The target is prophage Lp2 protein 24 from Lactobacillaceae.

Target sequence: MEKVTLGLTVLKPLTLNKYIEAERKNKFIAAKLKKQGTLYARSIFLQAMVDGVAFNWPCKLKFDWYLPDKRIDPDNWAFTQKFIFDGMQKAITHRRPFLDNDNFKNINGFDHDFYIDKAEPRVEIYEIEART

Starting nanobody binder, numbered sequentially along the chain: QWQLVESGGGLVQAGGSLRLSCTASGFTFRISAMGWYRQTAGNEREWVAFILSNGTTFYADSVKGRFTISRDNAKNTVYLQMNSLKPEDTAVYYCAALVRIYRGGYVDYREYWGQGTPVTVSS

Structure prediction before any mutation:
Amino acid sequence: MEKVTLGLTVLKPLTLNKYIEAERKNKFIAAKLKKQGTLYARSIFLQAMVDGVAFNWPCKLKFDWYLPDKRIDPDNWAFTQKFIFDGMQKAITHRRPFLDNDNFKNINGFDHDFYIDKAEPRVEIYEIEART
Amino acid sequence: QWQLVESGGGLVQAGGSLRLSCTASGFTFRISAMGWYRQTAGNEREWVAFILSNGTTFYADSVKGRFTISRDNAKNTVYLQMNSLKPEDTAVYYCAALVRIYRGGYVDYREYWGQGTPVTVSS
């Protein structure tokens, strides 16, 4: 089993309430933040693909969040998965994306756990089998 | 442990050029993706350029055509050549590495950051 890890620095401004605030203030600022987060995630998944990492779609995804503090609520962090999925879809090598589409055909569920780790803020993402 | 040491920052006039270097140690450089990010005061860190272990490069729109990322695997070094610099390029520039780690029966990717090198572009 393989994990793909993203740092939280580029994702933090894309947490739900911050993203809504940015959109209300200036939609061009929000679009820039979205693009930055998507391209960051894309670069991570592109390197994973070069190394032969793939998830076996369809699958359930596990997100283990290691937050720097408790100031931003878990559901706001979890919202950033939207941009992570956009990055997975844009990570294309040899005409194949890491994730073809972020729909029910490919993704059967999400499981999120939240921890505190001030030293190494991150989210670890891996496939898990759906329970029957 | 893993280290990333940036150098080459400084003060330069608009239209000028700088070359940033980042030397890595403590991990296998040639199989790692490398990148450059920047941060201006009061703003979030911005992705600038990325180079995969196979040499494939990607750039933010704001720097495309002006900046070039490259790597020298023999020297464990990634470079950012910055040409046609503008005042809005003023920032602290951070080197980053995406390192593959084998741990506890899992293989995962971890991102490590340097301490940053300041760049000032005067008008």

Every structure here, and every gain, loss or tie, is computed rather than measured.

## Trial 1: L52K+Y109I

What is the expected effect of the binder mutations L52K+Y109I?

Result: They are expected to diminish binding sharply.

In the starting binder, L52 in CDR2 rests against target L46 and Q47, while Y109 in CDR3 touches target A48 and hydrogen-bonds to D51. The variant has no reliable predicted placement. Adding charge beside a greasy patch and removing the tyrosine hydroxyl could both contribute.

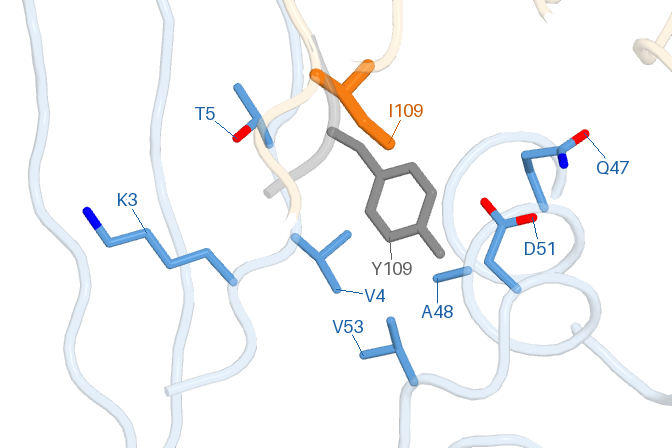
Y109I near target A48 and D51, with the old side chain gray, the new one orange and target residues blue. The close-ups each come from a single predicted structure, whose polar contacts are dashed; only those that persist from model to model count as bonds in the text.

## Trial 2: S53I+Y106H

Does S53I+Y106H reduce the binder's affinity?

Result: Yes, predicted affinity decreases.

S53 in CDR2 hydrogen-bonds to target Q47 through both backbone and side chain. Isoleucine keeps the backbone bond but replaces the other with simple packing. In CDR3, Y106 lies against target M1 and K3, whereas histidine reaches only M1. Either loss could matter.

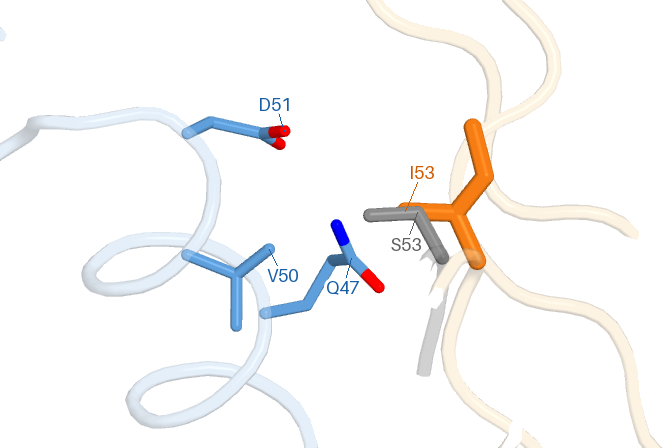
S53I beside target Q47, V50 and D51.

## Trial 3: F50T

Is F50T likely to improve, impair or maintain binding?

Result: It is predicted to maintain binding.

The ring of F50 in CDR2 leans on target S43, and threonine hydrogen-bonds to that serine instead. The polar contact may compensate for the lost packing. The starting sequence remains the best design so far.

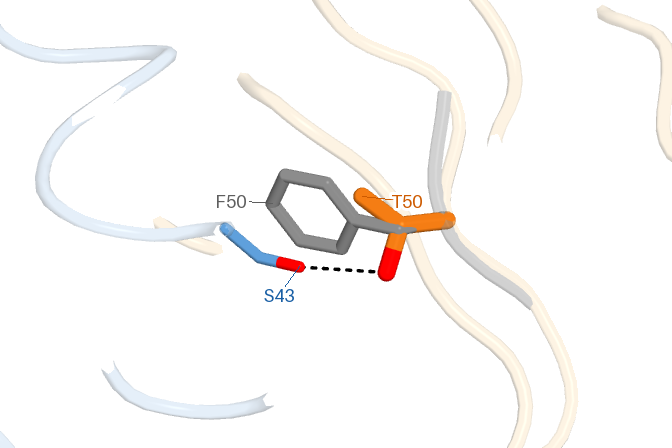
F50T beside target S43.

## Trial 4: S53Y+Y109E

Is S53Y+Y109E a poorer binder than the best design so far?

Result: Yes, it is predicted to be much poorer.

No dependable complex emerges, leaving only the old contacts as clues. Tyrosine may be too large for serine's place at target Q47, and glutamate would put a negative charge near target D51.

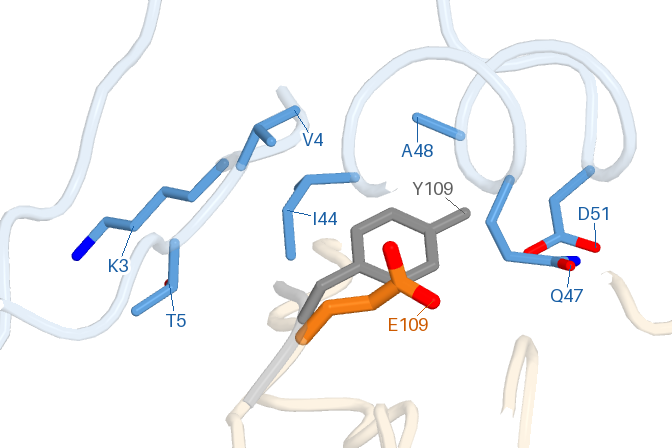
Y109E, overlaid on the earlier design's pose, near target A48 and D51.

## Trial 5: S53K

How does S53K fare against the best design so far?

Result: It fares far worse in the prediction.

This mutation alone leaves the binder's placement uncertain. A long, charged lysine probably cannot reproduce the short hydrogen bond from serine's hydroxyl to target Q47.

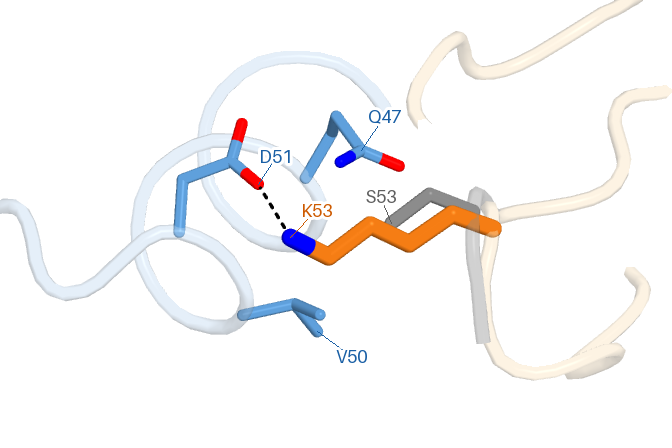
S53K near target Q47, V50 and D51.

## Trial 6: L52N

How does L52N affect this binder?

Result: It is expected to underperform the best design so far.

Asparagine still touches target Q47 but loses leucine's contact with L46. Binder F50 picks up target I44, apparently without making up the difference. This suggests that position 52 needs a hydrophobic surface to meet the target's leucine.

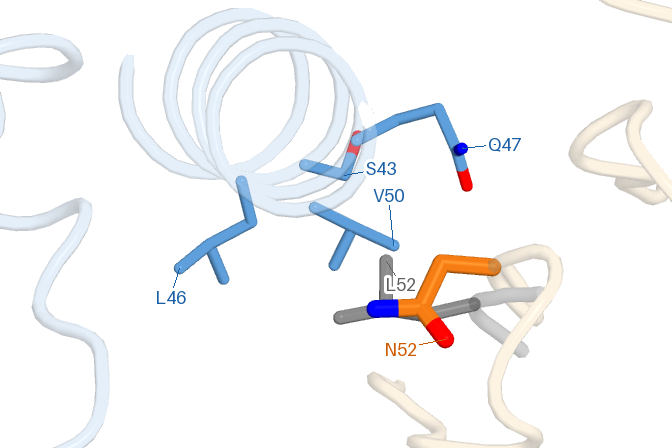
L52N beside target L46 and Q47.

## Trial 7: F50Y+R110S

What should we expect F50Y+R110S to do to binding?

Result: It is expected to weaken binding.

Tyrosine at 50 preserves the contact with target S43. R110 in CDR3 forms salt bridges with target E120 and E124, while serine finds no lasting partner. Binder W47 also loses its backbone hydrogen bond to target Q36. The missing salt bridges are a plausible cause, though neither mutation is tested alone.

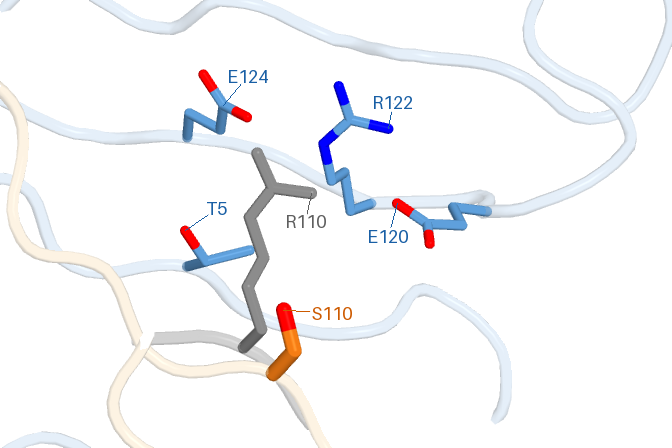
R110S near target E120, R122 and E124.

## Trial 8: R100D+R103Y

Does R100D+R103Y lower affinity for the target?

Result: Yes, computed affinity falls steeply.

In CDR3, R100 lies against target D51, and R103 sits near the like-charged target R122. The variant cannot be placed with confidence. Aspartate at 100 would face another acid, which may outweigh any relief from removing the charge at 103.

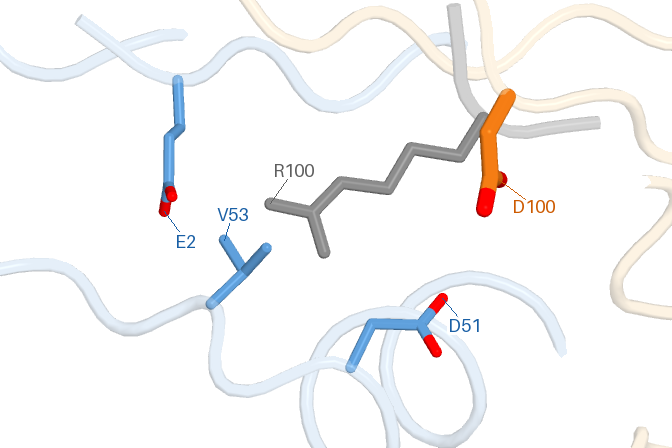
R100D near target E2, D51 and V53.

## Trial 9: F50L+L52S

Would F50L+L52S improve, impair or preserve binding?

Result: It is predicted to impair binding.

Both mutations shrink side chains that cover the target helix at S43, L46 and Q47, and the new contacts are uncertain. Since position 50 tolerates threonine while 52 suffers with asparagine, L52S is the likelier culprit.

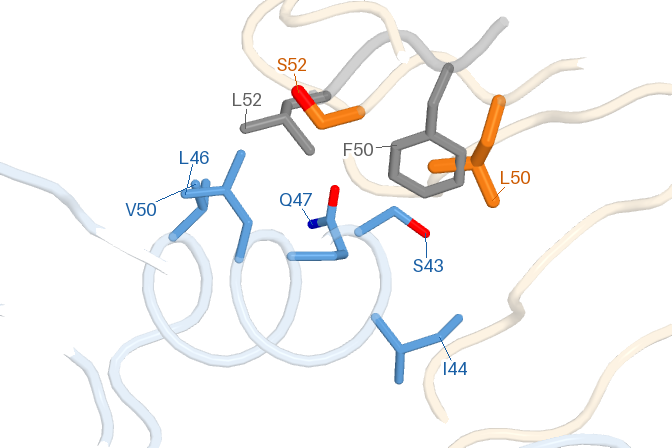
F50L+L52S beside target S43, L46 and Q47.

## Trial 10: S53A

Does S53A make a poorer binder than the best design so far?

Result: Yes, it is modelled as a poorer binder.

Alanine removes just the hydroxyl that bonds to target Q47, yet no convincing complex results. Crowding cannot readily explain this, so the hydrogen bond itself appears to matter.

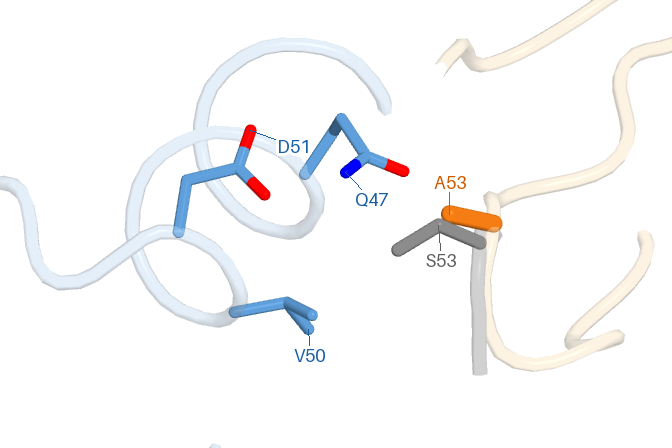
S53A next to target Q47, V50 and D51.

## Trial 11: S53F+F58H

How does S53F+F58H compare with the best design so far?

Result: It is predicted to fare much worse.

Phenylalanine at 53 has no hydroxyl for target Q47. Histidine at 58, also in CDR2, puts a more polar ring where F58 meets target R42 and L46. The binding arrangement is unresolved, and the histidine's share of the loss is unknown.

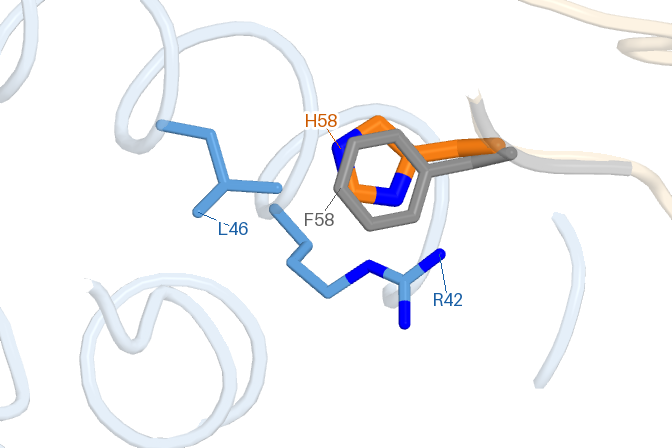
F58H, superimposed on the earlier design's pose, beside target R42 and L46.

## Trial 12: A33N+D108Q

What does A33N+D108Q do to this binder?

Result: It is expected to fall far short of the best design so far.

A33 in CDR1 touches target Q47, and D108 in CDR3 sits near another acid, target E124. Glutamine should ease that repulsion, while asparagine might crowd Q47. Without a trustworthy structure of the variant, the cause stays open.

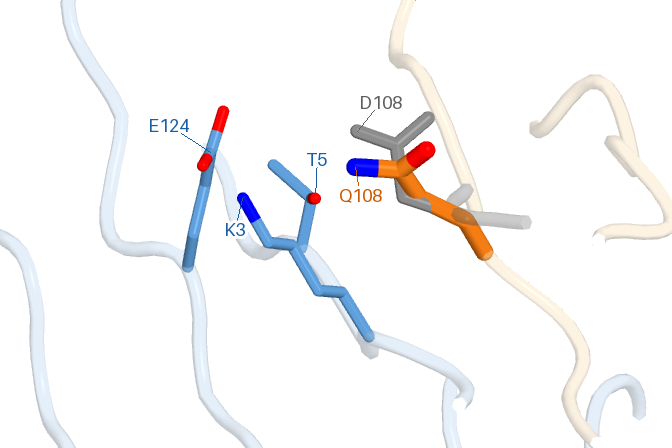
D108Q, laid over the earlier design's pose, near target K3, T5 and E124.

## Trial 13: S53R

What effect on binding is expected from S53R?

Result: It is expected to diminish binding greatly.

Serine's bonds to target Q47 give way to an uncertain placement. Like lysine, arginine costs more than alanine, suggesting that length or positive charge adds to the penalty of losing the hydroxyl.

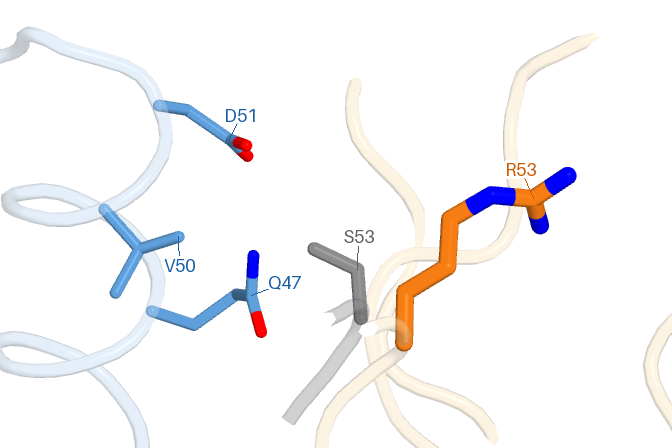
S53R near target Q47, V50 and D51.

## Trial 14: F58L

Does F58L reduce affinity for the target?

Result: No, predicted affinity increases.

Phenylalanine contacts target R42 and L46, whereas leucine settles against S43 and L46. A branched hydrophobic side chain may fit this helix surface better than a flat ring. F58L is carried forward.

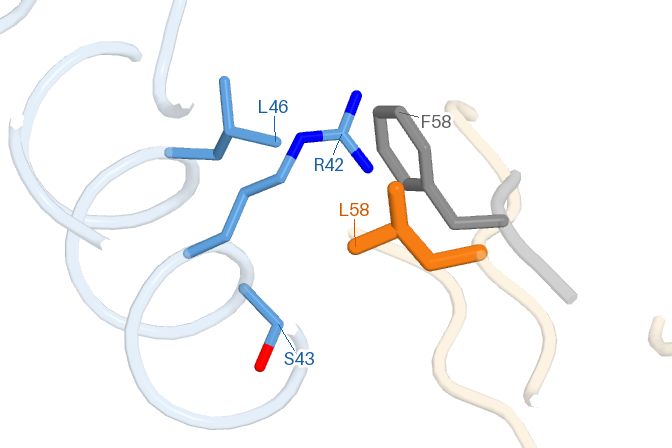
F58L beside target R42, S43 and L46.

## Trial 15: L98Y+R110W

Added to F58L, does L98Y+R110W improve, impair or maintain binding?

Result: It is predicted to improve binding.

L98 in CDR3 touches target I44 and Q47. Tyrosine keeps I44, gives up Q47 and reaches target T5, hydrogen-bonding to its backbone. Tryptophan at 110 lies against target E120 and R122, shedding both arginine's salt bridges and its likely repulsion with R122. Binder R100 also gains a salt bridge to target E2. Either mutation could drive the gain, and both are kept.

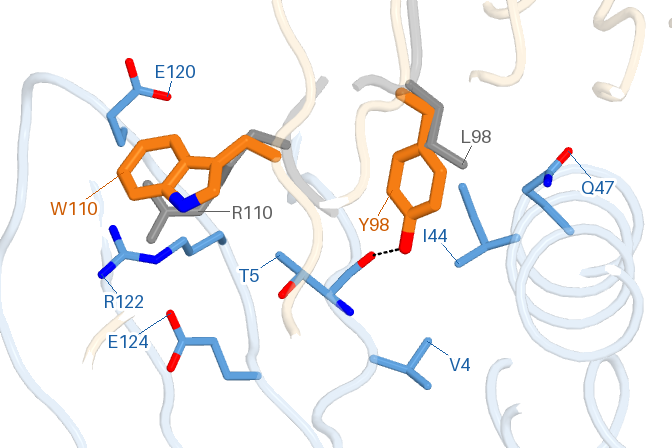
L98Y+R110W near target T5, I44, E120 and R122.

## Trial 16: V107S+W110K

Is V107S+W110K a poorer binder than the best design so far?

Result: No, it is predicted to be a better one.

In that design, the backbone of V107 in CDR3 hydrogen-bonds to the backbone of target K3. Serine extends this pairing to target M1 and touches E2. Lysine at 110 restores a salt bridge to target E120 without arginine's close approach to R122, which binder R103 now rests against. Backbone pairing and charge matching may both help, and both mutations are kept.

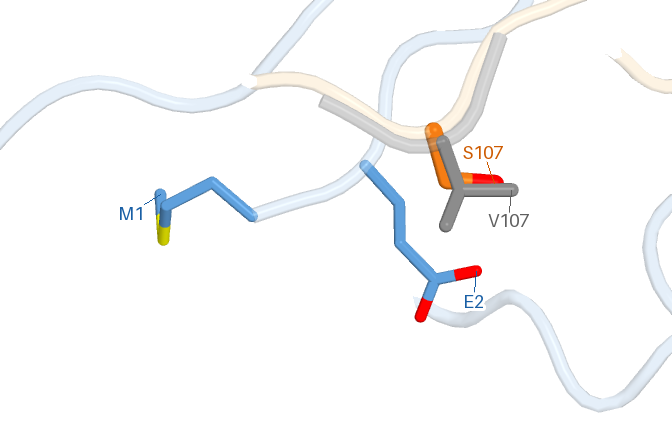
V107S beside target M1 and E2.

## What this target wants

The best design overall carries F58L+L98Y+V107S+R110K and is predicted to bind far better than the start.

Final sequence: QWQLVESGGGLVQAGGSLRLSCTASGFTFRISAMGWYRQTAGNEREWVAFILSNGTTLYADSVKGRFTISRDNAKNTVYLQMNSLKPEDTAVYYCAAYVRIYRGGYSDYKEYWGQGTPVTVSS

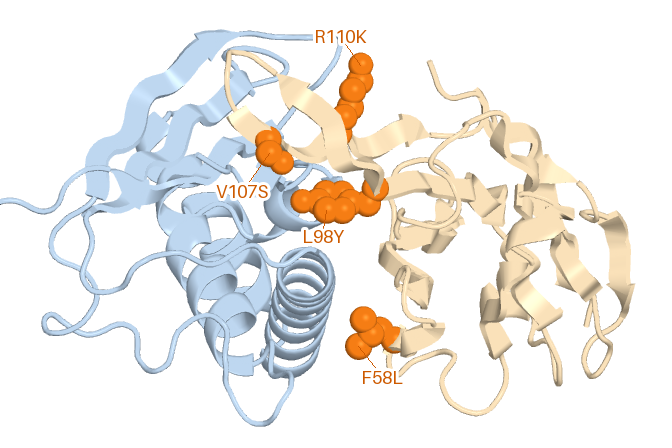
The final complex, with the target pale blue, the binder pale orange and side chains that differ from the start as orange spheres.

Along the target helix from R42 to D51, the predictions favor serine at binder position 53, hydrogen-bonded to target Q47, and leucines at 52 and 58 against target L46. Binder position 50 is more forgiving, accepting phenylalanine or threonine.

In CDR3, they favor Y98 and S107 bonding to the target's N-terminal backbone, K110 pairing with target E120, and R100 and Y109 meeting target D51. These preferences all come from paired mutations, so each is less certain on its own.

The predictions argue against replacing binder S53, especially with a long, positive side chain, and against making position 52 polar. More tentatively, they disfavor acids at binder positions 100 and 109, and a side chain at 110 too short to reach target E120.